An asparagine stands out in the binding site of this target, a tautomerase family protein from Actinomycetes: it sits on a helix, within reach of both the first and second helices of an 85-residue minibinder.

Target sequence: MPMTKVYLRTGTSAEHKRAVSDAIHAALVAVLGIPDDDKYHVFHELEPDNLITAPVAFGLERRPQAVFIQLYFGRRPEETLKALYRTLVANLVEGVGLETRDIYLNVVESPSANWWADGRILDPDTGFDTRIAADKVPTER

Starting binder: QNPLTIAVILAYVAMNYGNPRLFTAAARYAAKAFEEGEDEGARDFMTPEEIEQLRRALAGFDPNDPESVERVQEVVRRVVERNNQ

The predicted pose of the binder on its target:
């Protein structure tokens, strides 16, 4: 059950945020194999005074249109993460119109036992609540 | 992690969320994957007939022509939904 947090500047339209959300979700479905209805995205709009950074990060000049994306999900193979980053960035560039230098990603590894919903934790073997039908369990890629 | 397979799934999700710009991007990824010979690696996901149907639909793809878009969508939907059954 991935959760996503997106941090970006204030004044961003609802349409832009929806486009960013769609781009992220499509990548999660295509690469991680999660169900299409497994979408949990939180947007944080920041006033300039609430984002205090050095003018350069990772050798790149920080711009006000920078978008920070935190992805919360259980451990995945390194090659799956690389595919996810590549696909997600391509979606944001081509589907939304972002520039690669404005996209910042990190994965916050969140083991199945760390998730609670409706009095249950996720199954540590499958990454799904045991009440979910077995035929909906995604295949590791 | 076949690029054509990924592109088809991206297109399907874009359809479900009503996102035409993302759909167009996914269609372009699929066309690029065909140009790079990635259709062979997609045979565990798509039948040879579905691959050819998608190739033909993409060859004339015009994102501004609703009938052109529908032809691609029909193939994408059929492929993904068959794999989900």
């Amino acid at each position: 059950m991935p959760m996503t947090k997106v941090y970006l500047r204030t004044g961003t339209s609802a349409e832009h945020k929806r486009a960013v959300s769609d781009a992220i979700h499509a990548a999660l479905v295509a690469v991680l194999g999660i169900p299409d209805d497994d979408k949990y995205h939180v947007f944080h709009e920041l006033e300039p005074d609430n984002l205090i950074t050095a003018p350069v990060a990772f050798g790149l000049e920080r711009r006000p249109q920078a978008v920070f994306i935190q992805l919360y999900f259980g451990r995945r193979p390194e090659e799956t993460l690389k595919a996810l980053y590549r696909t997600l960035v391509a979606n944001l560039v081509e589907g939304v119109g972002l520039e690669t230098r404005d996209i910042y990603l990190n994965v916050v590894e969140s083991p199945s036992a760390n998730w609670w919903a409706d009095g249950r934790i996720l199954d540590p073997d499958t990454g799904f609540d045991t009440r979910i039908a077995a035929d909906k369990v995604p295949t590791e890629r | 992690q076949n690029p054509l397979t990924i592109a088809v799934i991206l297109a399907y999700v874009a359809m479900n969320y009503g996102n035409p710009r993302l759909f167009t991007a996914a269609a372009r990824y699929a066309a690029k994957a065909f140009e790079e010979g990635e259709d062979e690696g997609a045979r565990d996901f798509m039948t040879p007939e579905e691959i050819e149907q998608l190739r033909r639909a993409l060859a004339g793809f015009d994102p501004n022509d609703p009938e052109s878009v529908e032809r691609v969508q029909e193939v994408v939907r059929r492929v993904v939904e068959r794999n989900n059954q």

Every structure and binding outcome here is a computed prediction, with no measurement behind it. At the start, binder helix 1 lies along target A26, V29 and A30, while helix 2 runs past the asparagine, N91, and nearby E94. Each trial ranks a variant against the baseline, the best design up to that point.

## Trial 1: Q1S

Q1S probably impairs binding, according to the model. Binder Q1, at the chain's tip, grazes target V31, T80 and A83, whereas serine finds no lasting partner, perhaps because it is shorter. Binder R21 also stops resting against target V96. The starting design remains the baseline.

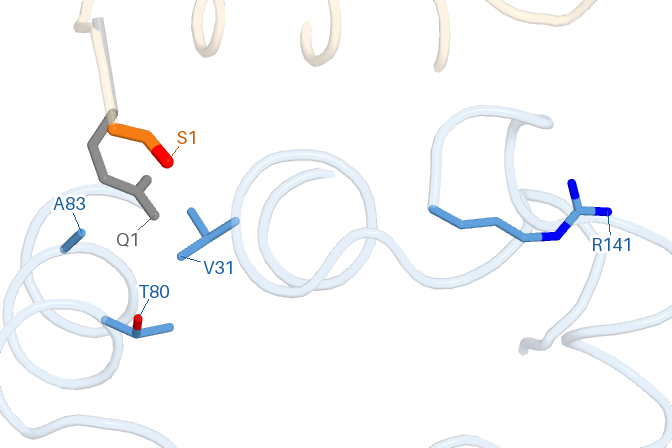
Q1S, with the old side chain in gray, the new one in orange, and target V31, T80, A83 and R141 in blue. These views use one predicted model apiece and draw its polar contacts as dashes; the text counts only contacts that most of the models share.

## Trial 2: K32R+N84R

Per the model, binding after K32R+N84R moves upward from the baseline. Binder position 32, in helix 2, has no stable target contact with either side chain. In helix 5, arginine replaces an unengaged asparagine and forms a salt bridge with target loop residue D36. That charge pair is the likelier explanation, although neither change is tested alone. Both are carried forward.

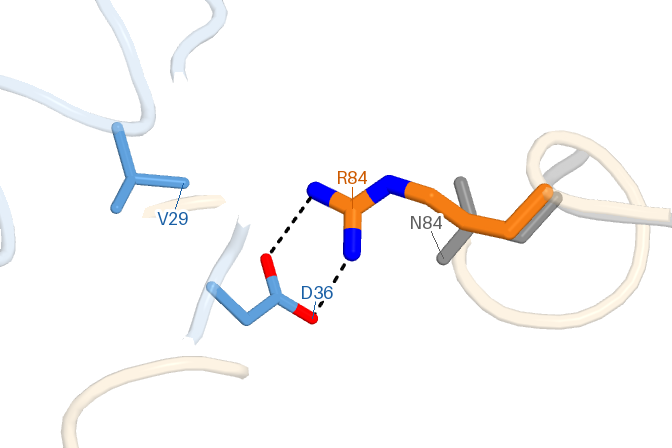
N84R beside target V29 and D36.

## Trial 3: Y29A

With Y29A, the binder is predicted to grip the target far worse. Y29, in helix 2, lies against target A90 and E94 and hydrogen-bonds to the N91 side chain and the backbone of A90 and N91. Alanine keeps none of this, and binder R21 loses its packing with target V96. The position appears to need reach and polar groups, so Y29 stays.

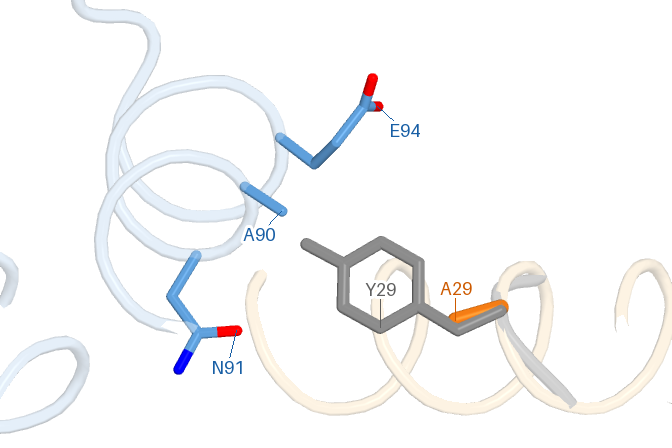
Y29A facing target A90, N91 and E94.

## Trial 4: I9Y

With I9Y in place, computed binding is much weaker than for the baseline. I9, in helix 1, covers target V29 and A30; tyrosine retains only A30, and binder Y29 loses its hydrogen bond to the target N91 side chain. The bulky ring may fit this small nonpolar patch poorly. The change is dropped.

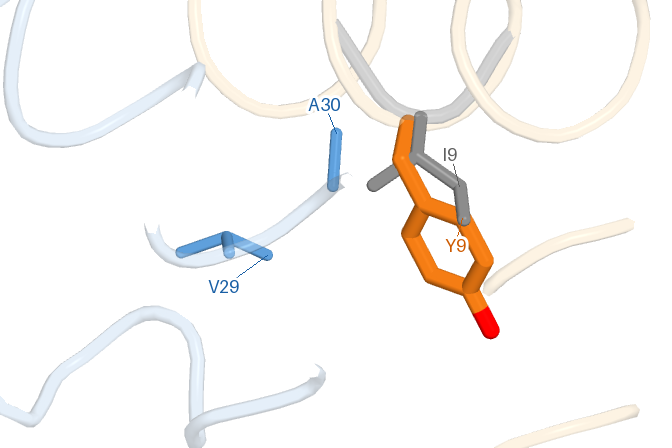
I9Y next to target V29 and A30.

## Trial 5: A25M+Y29W

For A25M+Y29W, predicted binding deteriorates sharply. In helix 2, M25 keeps alanine's contact with target E94 and also reaches N91. W29 still lies against A90 and E94, but trades tyrosine's hydrogen bonds to A90 and N91 for bonding to E94. That trade or crowding by the larger side chains could be responsible, and neither change is kept.

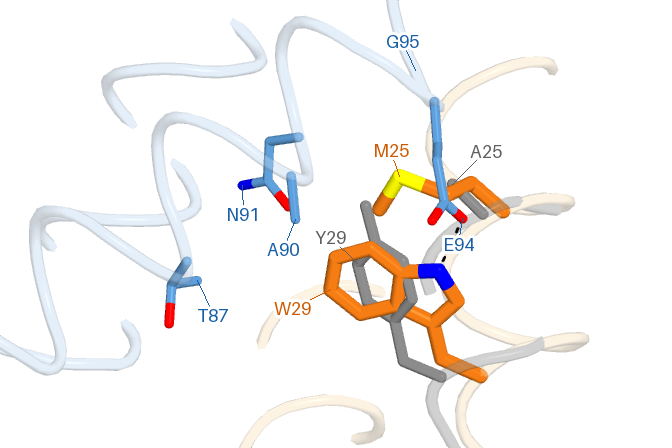
A25M+Y29W with target T87, A90, N91, E94 and G95.

## Trial 6: Q1W+V13W

According to the structural model, Q1W+V13W greatly decreases binding. In the baseline, binder Q1 hydrogen-bonds to the backbone of target V31, and V13, in helix 1, nestles against target A26 and V29. The variant cannot be placed reliably, so its contacts are unknown. Tryptophan may be too large for position 13, but its effect is not isolated. The baseline stands.

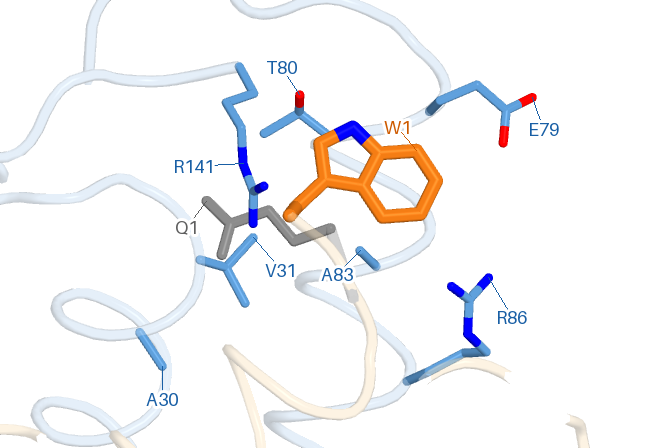
Q1W among target residues including A30, V31, T80 and A83.

## Trial 7: L10A+R84M

L10A+R84M is expected to impair binding severely. L10, in helix 1, spans target A26, A30, T87 and N91, while alanine only skims A26 and A30. Uncharged M84 gives up the salt bridge to target D36, and binder Y29 loses its bond to the N91 side chain. New packing, of binder I6 with target V31 and T87 and of binder L22 with target A23, apparently cannot compensate. Both changes are discarded.

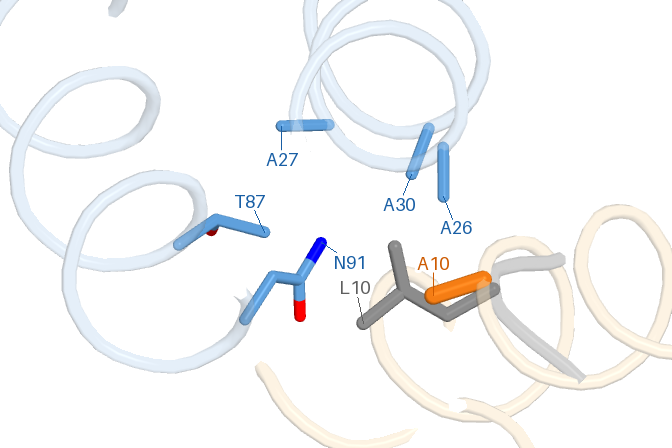
L10A near target A26, A27, A30, T87 and N91.

## Trial 8: I9E+Y29R

Modelled binding after I9E+Y29R moves neither clearly up nor down. Binder E9 loses target V29, keeps A30 and forms a salt bridge with R141. Binder R29 gives up tyrosine's backbone hydrogen bonds, but still meets target A90, bonds to N91 and pairs with the charge of E94. The salt bridges may offset the losses, though the separate effects are unknown. The baseline keeps I9 and Y29.

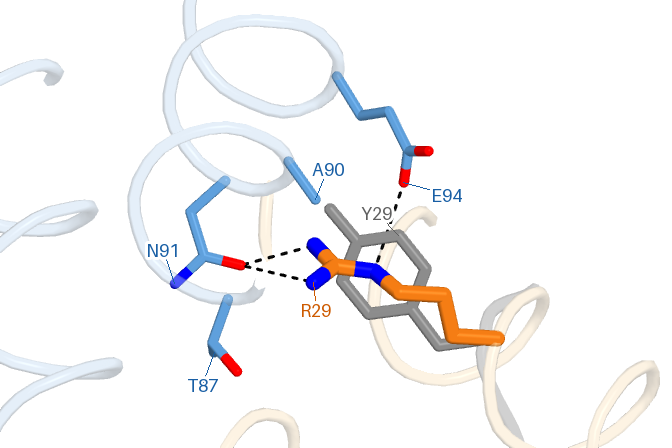
Y29R opposite target T87, A90, N91 and E94.

## Trial 9: Q1V+N16S

With Q1V+N16S, the binder's predicted hold on the target is far poorer. Valine cannot reproduce glutamine's hydrogen bond to the backbone of target V31, and S16, in helix 1, loses asparagine's faint contact with target D36. Binder L22 gains contact with target A23. These modest differences do not readily explain so large a drop. Neither change is retained.

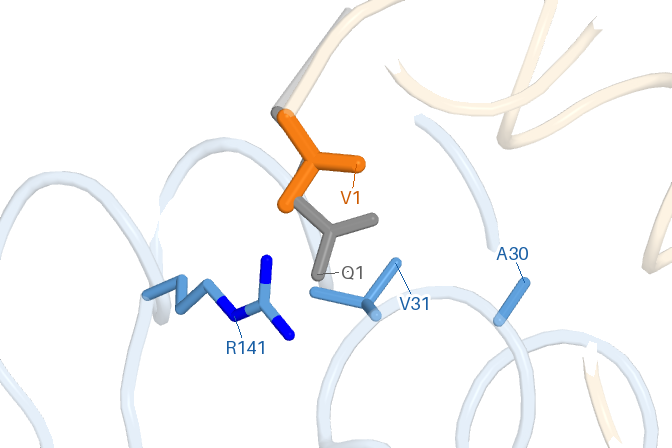
Q1V alongside target A30, V31 and R141.

## Trial 10: L10D+L22F

With L10D+L22F in place, modelled binding is far weaker than for the baseline. Binder L10 ordinarily sits between target helices, and L22, in helix 2, leans on target D22 and N91. The variant yields no dependable arrangement on the target. Burying a charge at position 10 and forcing a ring into position 22 are both plausible costs. The leucines remain.

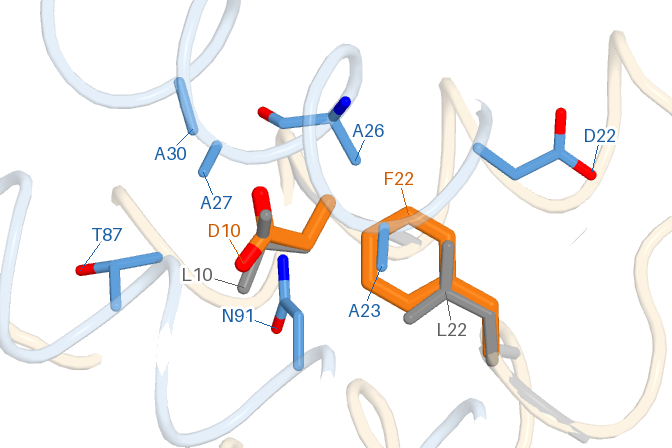
L10D+L22F laid onto the baseline's pose, with target residues including D22, A26, A30 and N91.

## Trial 11: L22A

For L22A, computed binding falls steeply relative to the baseline. The change removes most of the side chain that meets target D22 and N91, and the binder's placement becomes uncertain. As this is a lone change, it suggests that leucine's bulk helps seat helix 2. L22 is kept.

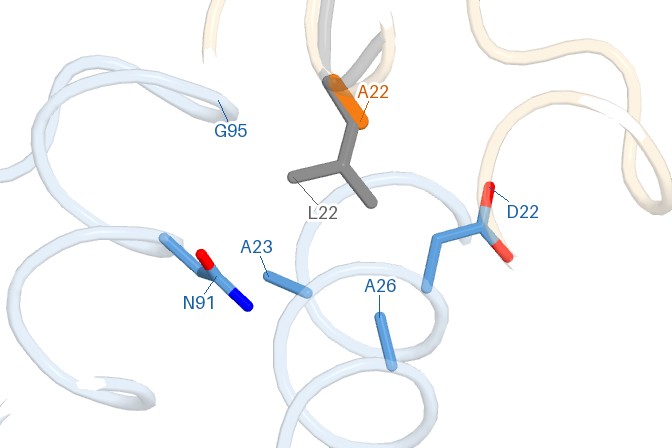
L22A superimposed on the baseline's pose, near target D22, A23, A26, N91 and G95.

## Trial 12: A25L+R84I

The structural model indicates that A25L+R84I decreases binding by a wide margin. Binder A25 fits close to target E94 in the baseline, and R84 pairs with target D36. No trustworthy complex emerges for the variant. Isoleucine cannot form a salt bridge and leucine may crowd helix 2, so either could contribute. The baseline is unchanged.

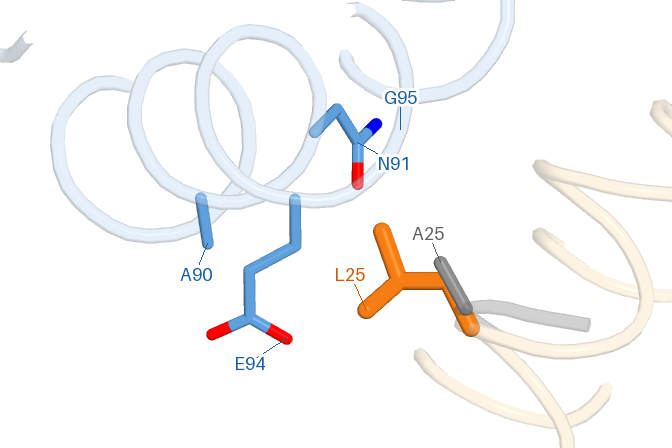
A25L beside target A90, N91, E94 and G95.

## Trial 13: R21Y

R21Y probably impairs binding, and the predicted loss is large. R21, in helix 2, hydrogen-bonds to the backbone of target E94 and V96 and lies over G95 and V96. Tyrosine merely brushes E94 and G95, although binder L22 picks up target A23. Arginine likely suits this spot because the end of a helix exposes carbonyl oxygens to a positively charged donor. R21 stays.

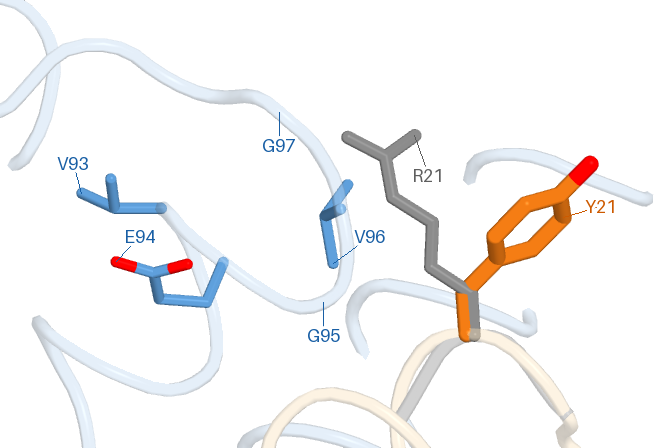
R21Y by the target stretch from V93 to G97.

## Trial 14: I6Q+N19F

Per the model, binding after I6Q+N19F moves far below the baseline. I6, in helix 1, lightly contacts target A30, V31 and T87, while binder loop residue N19 rests against target D22 and hydrogen-bonds to it. The variant's position on the target is unresolved. Phenylalanine's side chain cannot make that bond, and glutamine brings polarity to a largely nonpolar patch; either may matter. Both are set aside.

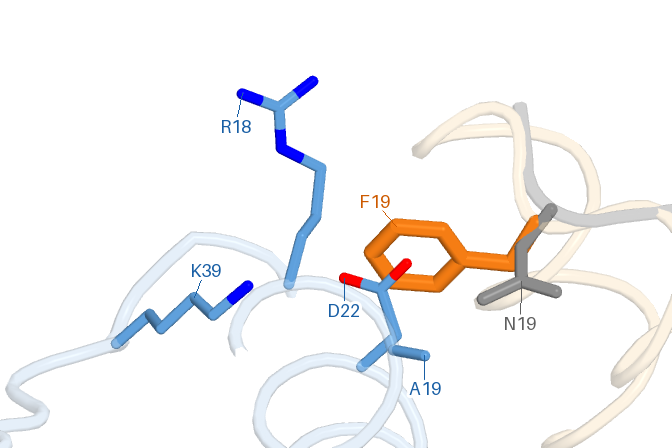
N19F overlaid on the baseline's pose, with target R18, A19, D22 and K39.

## Trial 15: V13T

With V13T, the binder is expected to grip the target less well. Threonine keeps valine's contact with target A26 but loses V29, and binder Y17 no longer lies against target K39. The two side chains are similar in shape, which suggests that this position prefers a methyl group to a hydroxyl. V13 is retained.

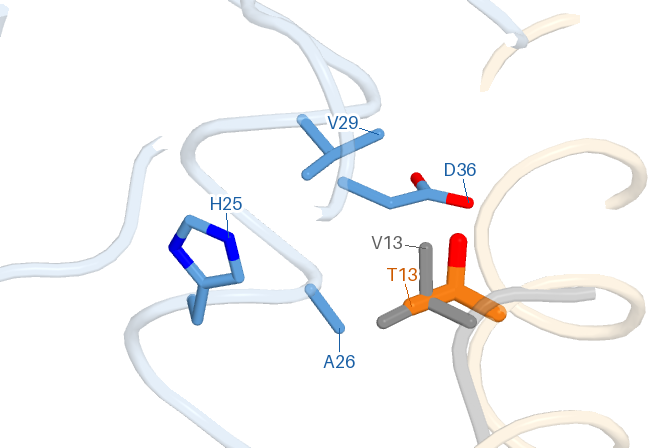
V13T with target H25, A26, V29 and D36.

## Trial 16: L10T

With L10T in place, predicted binding is stronger than for the baseline. Threonine only grazes target A26, A30, T87 and N91, where leucine packs firmly, but binder I6 now settles against target V31 and T87. A smaller residue may let helix 1 sit differently. The same I6 contacts appear with L10A+R84M, so they alone do not ensure a gain; here, however, the R84 salt bridge and Y29 hydrogen bonds survive. L10T is carried forward.

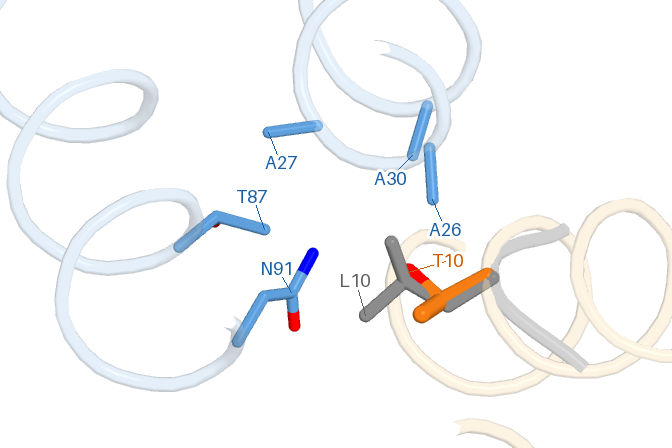
L10T among target A26, A27, A30, T87 and N91.

## The final design and what the predictions favor

The best design carries L10T+K32R+N84R. It ranks far above the start in predicted binding, and its interface is modelled with confidence.

Final binder: QNPLTIAVITAYVAMNYGNPRLFTAAARYAARAFEEGEDEGARDFMTPEEIEQLRRALAGFDPNDPESVERVQEVVRRVVERNRQ

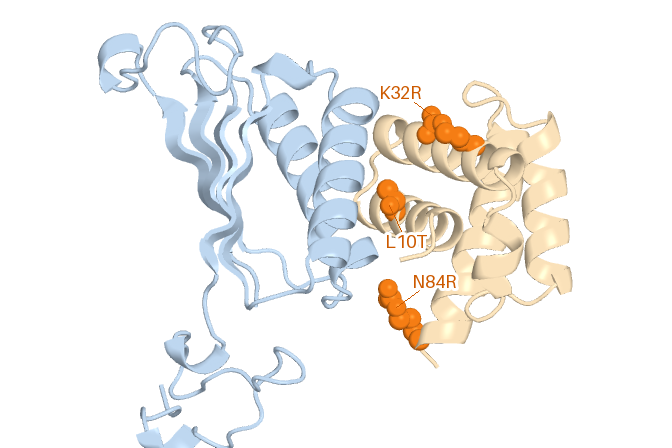
The whole final complex, with the target in pale blue, the binder in pale orange and the side chains of L10T+K32R+N84R as orange spheres.

Along binder helix 1, the predictions favor moderately sized nonpolar side chains: I6, I9 and V13 cover the patch formed by target A26, V29, A30, V31 and T87. Position 10 does better with threonine than with leucine, despite its lighter contact. Binder Y17, never varied, lies against target D22, H25 and K39 and bonds to the D36 backbone.

In helix 2, they favor arginine at 21 for the target backbone at E94 and V96, leucine at 22 against D22 and N91, and a long hydrogen-bonding residue at 29 for N91. Tyrosine serves there, and arginine is comparable when paired with I9E. Evidence from paired changes also supports a small residue at 25, asparagine at 19 for target D22, and arginine at 84 for target D36. Every variant that replaces binder Q1 fares worse, although that residue is peripheral.

The clearest things to avoid are alanine at 22 or 29, tyrosine at 9 or 21, and a hydroxyl at 13. Bulky residues at 13 or 25 and a negative charge at 10 also look unfavorable in the predictions, though none is tested alone.